# Designing a minibinder for a Synergistaceae polysaccharide pyruvyl transferase

The target is a polysaccharide pyruvyl transferase domain-containing protein from a Synergistaceae bacterium.

Target sequence: MAISLARDALSICKARVVRDRGSMEYLEKWGLKGEIAPDPVLAMAPGFQGMGDGDLLLVNIRPWHGGLPDTTALAAVSVQERCGLEMIAVALSDEDESIMSDLRSRGVFSPSSIVRIGGIEEARSLWSRAKAAVGMRFHFCLISALAGIPCLAVPYDPKVRFFAEDWGLPVWEGKLPSSFPGIGLNRSRIEEASERLQEVFSRVLESLLAGE

Starting minibinder: NDDKMSKFADEIFNHLKNQFPSVTSEKKKDKIKIEAKNDKYKITLELTRKDGIVVIKLKVKNKDIKIVLDFIYYILGFAFFIFFDYDIVLIIIR

Structure prediction before any mutation:
């Protein structure tokens, strides 16, 4: 029923934009035409310019099996020791907050605080103070990349690994790369993708408003 | 534990309430509708969630493309923080 409702709703649209090939395959299954655009979080890119001058290590950990949360916390400690940074734990959900509180209480890592991000301005404020990042969640890694912050990705899901590989983020492979934190992502690549996203939405909106 | 769709809708409602004199919200189990209007503009947002998919349906009666773009960018940025584990579909009407 939900799939049938989504298909019916999409069928009446004049334009369709999806973020990746997987979403495009849904449209193709339904006989619908669409357009691929960069990840919509890139709409936030202009607000994250000029970052990387800070002194914080941002860390995101989510619940997962196989000891990966503990491993991620230890990787963050290794980065902190290498760089001498103040560590802030960044939660994107209640689950993140709970696991990172547990890891801190067990002494696995010692962030100065655990912060729940509830909005864009909170993210801008925090990332403006960041020097490096270590994280599990896709959008944490993406925001760090937008900000030009070197981010060590700890993939729990293939999409995080694919993103890291596609954008050239270092990936945790069991040890801290000797070159990390290194230099953040090329800013021009981020700006290029953000401009392409804006061009797609502007074109779609102009078409919708001008014609029928 | 938390109701991500309700939290998302509350944030959008508060954002629109700061900009429009008339903002209404209708919440059902898996569907939320928000409507904001003034003398010149009307924005209707409809949220539906099921099976790991969030559909954001936006209907806009507004001639100022920049205002609509700014609102779309606000929605998308916040949606991806809240619904990081979901597939998101944005539908723009009229």
């Amino acid at each position: 029923m939900a799939i049938s409702l989504a298909r019916d709703a999409l069928s009446i649209c004049k334009a369709r934009v999806v973020r990746d090939r997987g979403s495009m395959e849904y449209l193709e299954k339904w006989g619908l035409k669409g357009e691929i655009a960069p990840d919509p979080v890139l709409a936030m890119a202009p607000g994250f310019q000029g970052m990387g001058d800070g002194d914080l290590l941002l860390v995101n950990i989510r619940p997962w099996h196989g000891g990966l949360p503990d491993t991620t916390a230890l990787a963050a400690v290794s980065v902190q020791e290498r760089c001498g940074l103040e560590m802030i734990a960044v939660a994107l959900s209640d689950e993140d907050e709970s696991i990172m509180s547990d890891l801190r209480s067990r002494g696995v890592f010692s962030p100065s605080s655990i912060v729940r991000i509830g909005g864009i301005e909170e993210a801008r404020s925090l990332w403006s103070r960041a020097k490096a990042a270590v994280g599990m969640r896709f959008h944490f890694c993406l925001i760090s990349a937008l900000a030009g912050i070197p981010c060590l990705a700890v993939p729990y899901d293939p999409k995080v690994r694919f993103f890291a590989e596609d954008w050239g983020l270092p990936v945790w492979e069991g040890k801290l790369p000797s070159s990390f934190p290194g230099i953040g992502l090329n800013r021009s690549r981020i700006e290029e993708a953000s401009e392409r996203l804006q061009e797609v939405f502007s074109r779609v909106l102009e078409s919708l408003l001008a014609g029928e | 534990n938390d109701d991500k769709m309700s939290k998302f809708a509350d944030e959008i409602f508060n954002h629109l309430k700061n900009q429009f004199p008339s903002v209404t919200s209708e919440k059902k189990k898996d569907k939320i509708k928000i409507e904001a209007k003034n003398d010149k503009y009307k924005i209707t947002l409809e949220l539906t969630r099921k099976d790991g998919i969030v559909v954001i349906k936006l209907k806009v009666k507004n001639k100022d493309i920049k205002i609509v773009l700014d609102f779309i960018y606000y929605i998308l940025g916040f949606a991806f923080f809240i619904f990081f584990d979901y597939d998101i579909v944005l539908i723009i009407i009229r």

All structures and binding outcomes described here come from computational prediction rather than laboratory measurement.

## The binder's second helix and last strand

What does L69I + I91V do to the starting design? Computed binding goes down. The substitutions put β-branched side chains at position 69 in the second helix and position 91 in the last strand. Neither design settles reliably on the target, so there are no contacts to explain the drop.

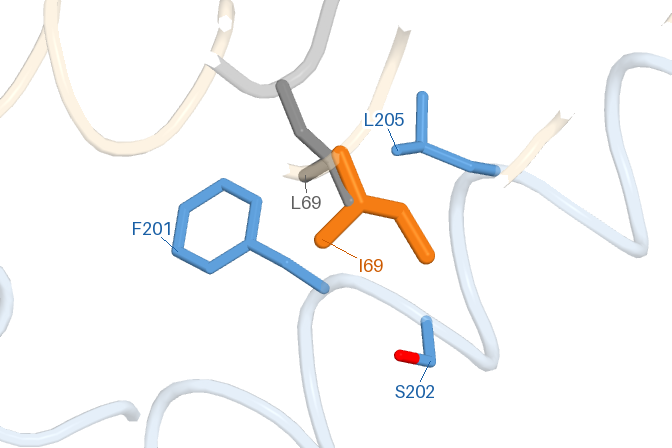
L69I near target Phe201, Ser202 and Leu205, with the old side chain in gray, the new one in orange and target residues in blue. Dashes in these pictures mark polar contacts in a single prediction; the discussion ignores those that don't recur across predictions.

How does D2E + F80M + F81L fare? Computed binding falls. This step lengthens an acid in the first helix and replaces two aromatic rings in the second, but the binder's placement stays too uncertain to interpret. The starting design remains the parent sequence.

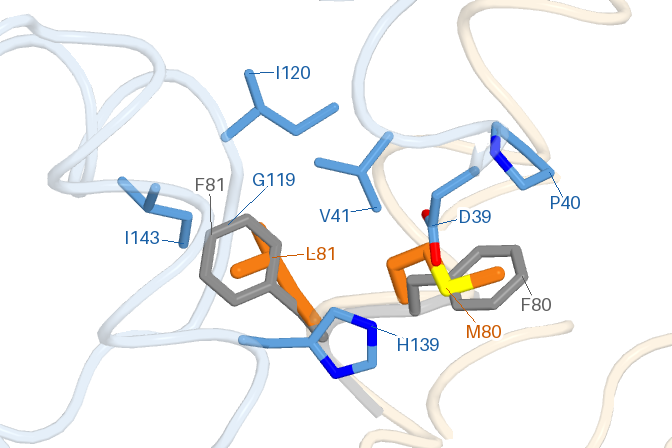
F80M and F81L near target Pro40, Val41, Ile120 and His139.

What about K7T + Y73L + F80H? Computed binding goes up, and a credible pose appears. On the binder's second helix, Leu73 rests against target Leu197, Gln198 and Phe201, while His80 meets target Arg19 and Pro40. Thr7, in the first helix, only grazes target Gly118. Leucine plausibly suits its largely nonpolar patch, though no single substitution can take the credit. All three enter the parent sequence.

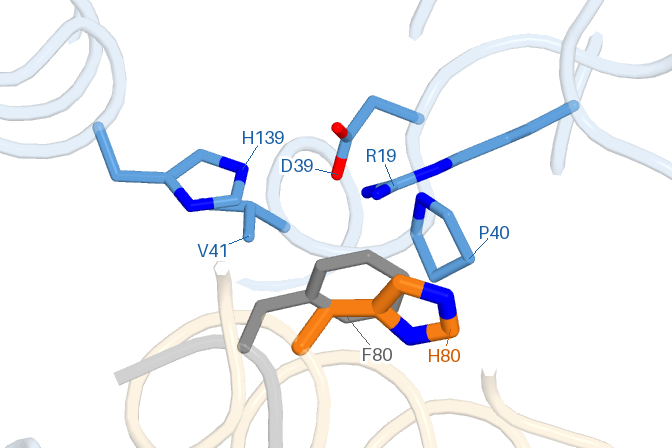
F80H beside target Arg19, Asp39, Pro40, Val41 and His139.

## Around target Arg16 and Leu205

What happens with N62S + I91E? Computed binding rises sharply. Binder Ile91 lay against target Cys13, whereas Glu91 packs against target Arg16 and forms a salt bridge with it. Ser62, in a loop, just brushes target Leu209.

The pose also shifts: binder His80 and Phe84 gain backbone hydrogen bonds to target Arg19, while binder Val68 and Leu69 leave target Leu205. The charge pair is the likeliest source of the gain, and both substitutions carry forward.

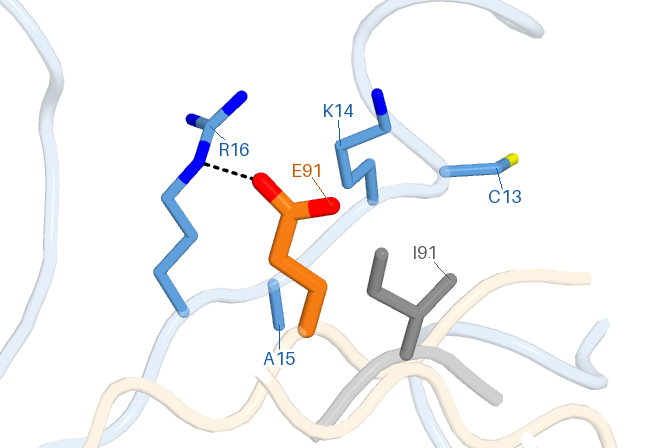
I91E alongside target Cys13, Lys14, Ala15 and Arg16.

Where does K61L + I65S lead? Computed binding drops steeply, so the parent sequence stays. Binder position 61, on a strand, has no lasting target contact with either side chain. Ile65, in the second helix, sat against target Leu205, Glu206 and Leu209, but serine hardly reaches the two leucines. Losing that nonpolar cover probably matters, although an effect of Leu61 on the fold cannot be excluded.

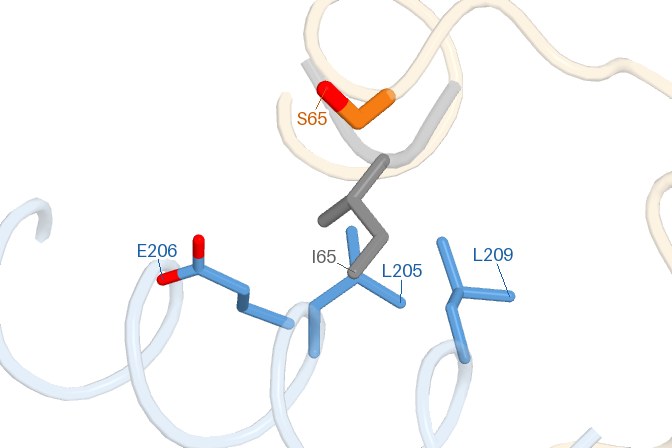
I65S facing target Leu205, Glu206 and Leu209.

And E91N on its own? Computed binding goes down a long way. Shorter and neutral, Asn91 loses both the salt bridge and the packing with target Arg16. The pose shifts, and binder His80 parts from target Arg19. This step isolates the value of Glu91 and suggests that polarity alone cannot replace its charge and reach. The glutamate stays.

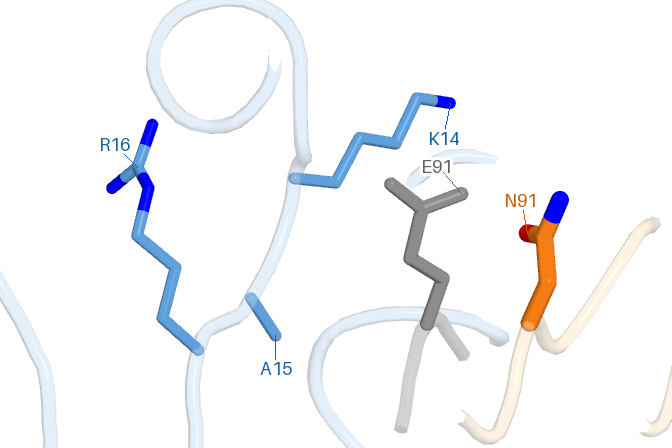
E91N next to target Lys14, Ala15 and Arg16.

## The target helix bearing Phe201

How does the design respond to L69K + L90T? Computed binding goes up. Binder Leu69 touched only target Phe201. Lys69 packs against target Phe201, Ser202 and Leu205 and hydrogen-bonds to Gln198 and Ser202. Lysine's hydrocarbon stem and polar tip seem well matched to this mixed surface.

On the binder's last strand, Thr90 keeps the backbone pairing with target Val17 but gives up leucine's packing on Val17 and Phe201. Both substitutions join the parent sequence.

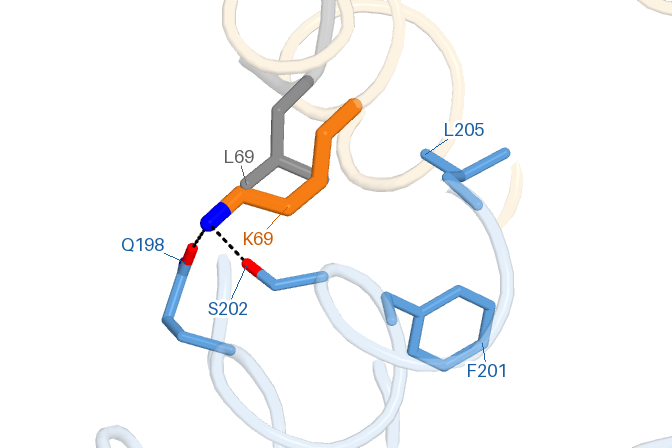
L69K among target Gln198, Phe201, Ser202 and Leu205.

Does S62D + R94W make a difference? Computed binding holds about level. The binder's terminal Arg94 had only glancing contacts, while Trp94 packs against target Leu205, Leu208, Leu209 and Glu212, hydrogen-bonds to Glu212 and pairs its backbone with Cys13. Asp62 loses serine's faint touch on target Leu209. The richer contacts bring no net benefit, and neither substitution is kept.

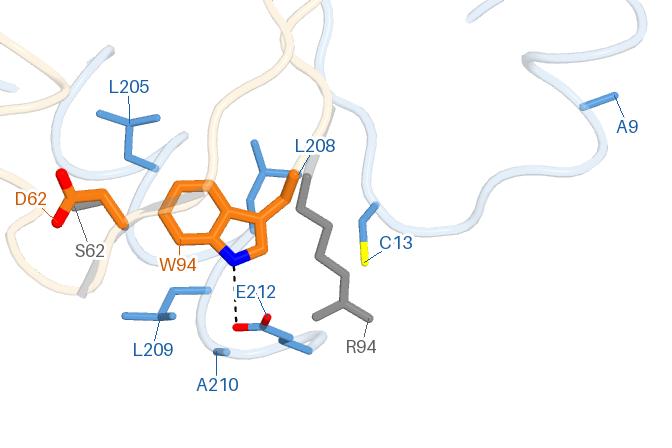
R94W and S62D with target Cys13, Leu205, Leu208, Leu209 and Glu212.

## The surface around target Pro40 and Ile120

What comes of F78N? Computed binding increases. Phe78, on the binder's second helix, lay against target Gly119 and Ile120, whereas Asn78 only skims Met44 and Ile120. Binder Leu73 gains target Ala43, and binder Phe81 loses target Val41 and Ile117. Perhaps removing the ring lets the helix settle differently, but the contacts do not clearly explain the gain. Asn78 passes into the parent sequence.

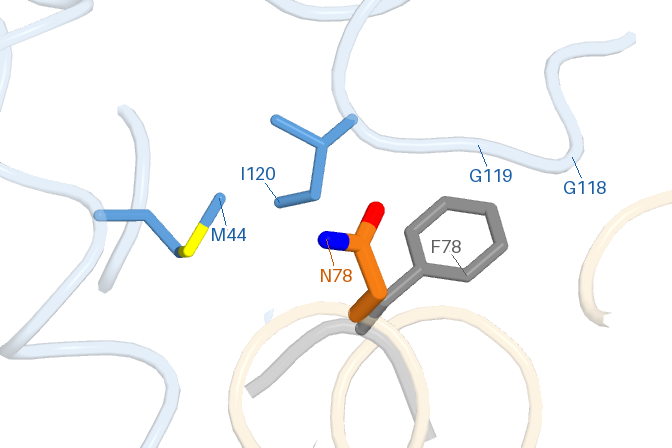
F78N near target Met44, Gly119 and Ile120.

What is the effect of V68Y + L73F + H80L, all on that helix? Computed binding falls substantially. Tyr68 touches target Leu205 just as valine did, and Phe73 adds target Gln198 to leucine's contacts. Leu80 trades histidine's partners, target Arg19 and Pro40, for Asp39, Val41 and His139, losing the backbone hydrogen bond to Arg19. That loss is a plausible cause, as is crowding by the new rings. The trio is discarded.

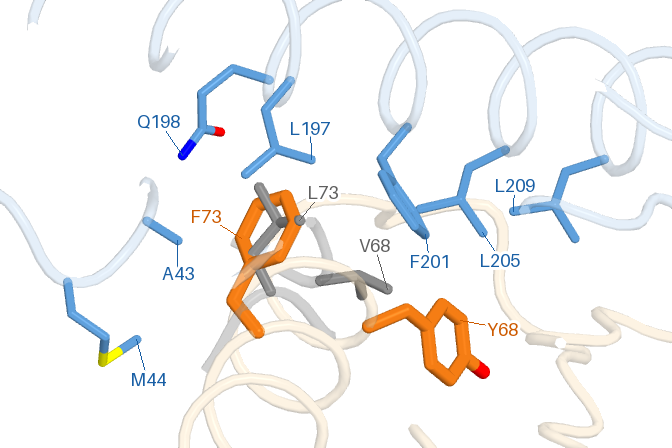
V68Y and L73F against target Ala43, Leu197, Gln198, Phe201 and Leu205.

How about H80R + F81I + D87G? Computed binding plunges, and the model no longer places the binder reliably. In the parent sequence, which is retained, His80 meets target Arg19 and Pro40, and Phe81 covers a patch including target Ile120, His139 and Ile143. Binder Asp87, on the last strand, touches target Ser23 and Tyr26, close to the like-charged Asp20. Arg80 might repel target Arg19, and glycine might loosen the strand, but these remain guesses.

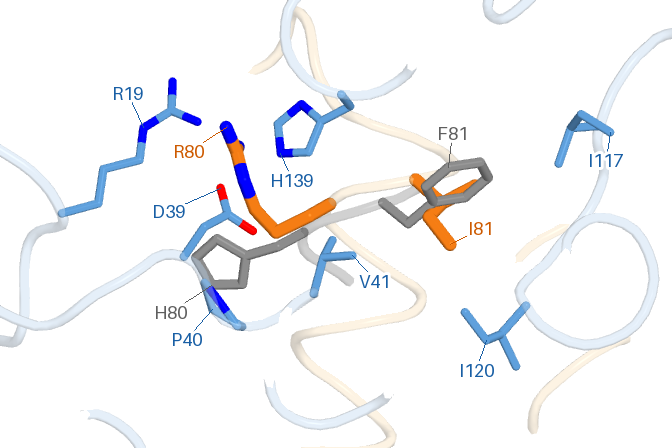
H80R and F81I near target Arg19, Pro40, Ile120 and His139.

## Target Gln198 and Ser202

What does T48K + K69L bring? Computed binding goes down markedly. Binder position 48, on a strand, makes no steady target contact before or after. Leu69 retains lysine's packing on target Phe201, Ser202 and Leu205 but cannot hydrogen-bond to Gln198 or Ser202. Together with the earlier L69K step, this points to lysine's polar tip, though neither comparison tests it alone. The parent sequence stands.

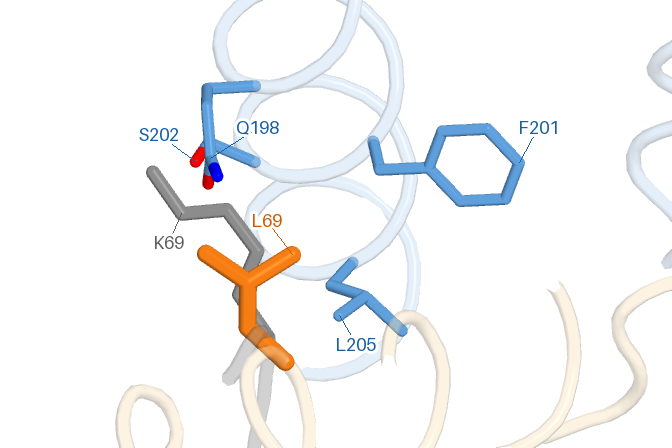
K69L beside target Gln198, Phe201, Ser202 and Leu205.

## The patches around target Ile120 and Trp30

Does F81L + V89I move the prediction? Computed binding is essentially unchanged. Binder Leu81 keeps target Gly119, Ile120 and Ile143 but loses Ala123 and His139. On the last strand, Ile89 adds target Trp30 to valine's contacts with Val18 and Leu27. Both sites appear to tolerate a nonpolar swap, and the pair is not adopted.

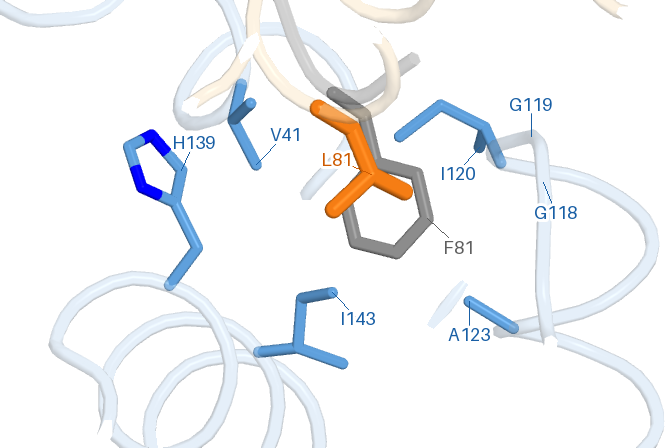
F81L amid target Gly119, Ile120, Ala123, His139 and Ile143.

What if the pairing is G77A + F81L? Computed binding stays about where it was. Binder Gly77 scarcely touched target Pro40, Val41 and Met44, while alanine's methyl group rests on Met44 and Ile120. Leu81 keeps all of phenylalanine's partners except target Ala123. There seems to be room for a methyl, but the parent sequence is left as it is.

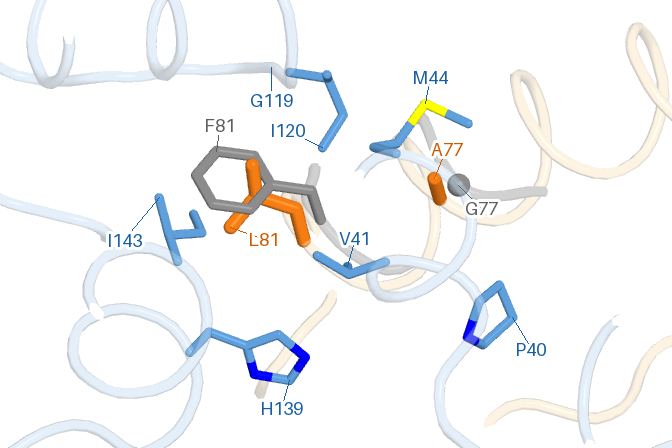
G77A and F81L by target Met44, Ile120, His139 and Ile143.

How does L76I + N78Q compare? Computed binding shows no real change. Binder Ile76 meets target Pro40 and Phe201 as leucine did. The longer Gln78 packs against target Ile120 and hydrogen-bonds to its backbone, improving on asparagine's light touch without a net gain. Neither substitution carries forward.

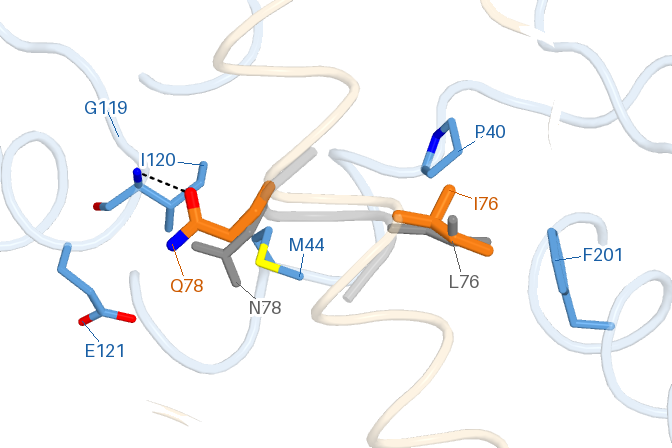
L76I and N78Q with target Pro40, Met44, Ile120 and Phe201.

And V89I by itself? Computed binding remains much the same. Isoleucine again reaches target Trp30 while keeping Val18 and Leu27, so the extra carbon seems to fit without helping. The binder keeps Val89.

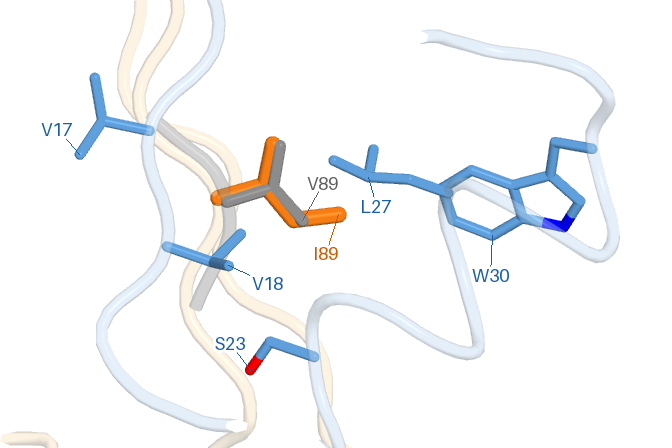
V89I next to target Val18, Leu27 and Trp30.

## What this target wants from a binder

The best design carries K7T + N62S + L69K + Y73L + F78N + F80H + L90T + I91E. Its computed binding is far above that of the start, and its interface is predicted with confidence.

Final sequence: NDDKMSTFADEIFNHLKNQFPSVTSEKKKDKIKIEAKNDKYKITLELTRKDGIVVIKLKVKSKDIKIVKDFILYILGNAHFIFFDYDIVTEIIR

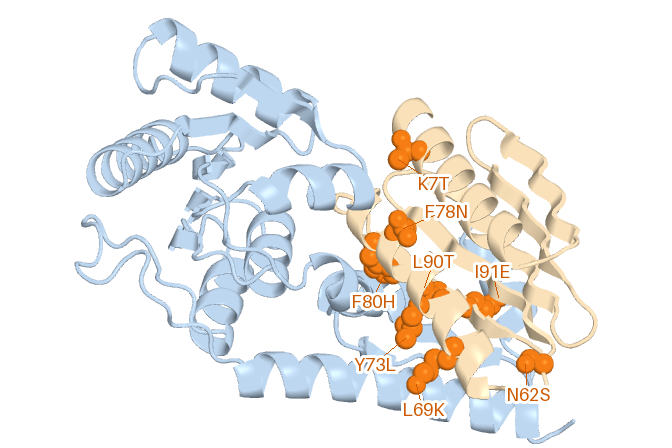
The whole final complex, with the target in pale blue, the binder in pale orange and side chains that differ from the start as orange spheres.

The predictions favor a binder that lays a helix across the target and pairs a strand with the backbone of target Ala15 and Val17. On that strand, they favor glutamate at 91, opposite target Arg16, and accept valine or isoleucine at 89.

Along the helix, they favor nonpolar side chains at 65, 73 and 76, covering target Leu205, Phe201 and Pro40, and lysine at 69 to reach target Gln198 and Ser202. They also favor histidine at 80 beside target Arg19, phenylalanine or leucine at 81 near target Ile120, and a polar amide at 78. Apart from positions 78, 89 and 91, these preferences are inferred from combined substitutions.

The predictions argue most directly against asparagine at 91 and phenylalanine at 78, and more tentatively against serine at 65, leucine at 69 or replacing His80. Extra contacts alone, as at 77, 89 and 94, bring no clear rise in computed binding.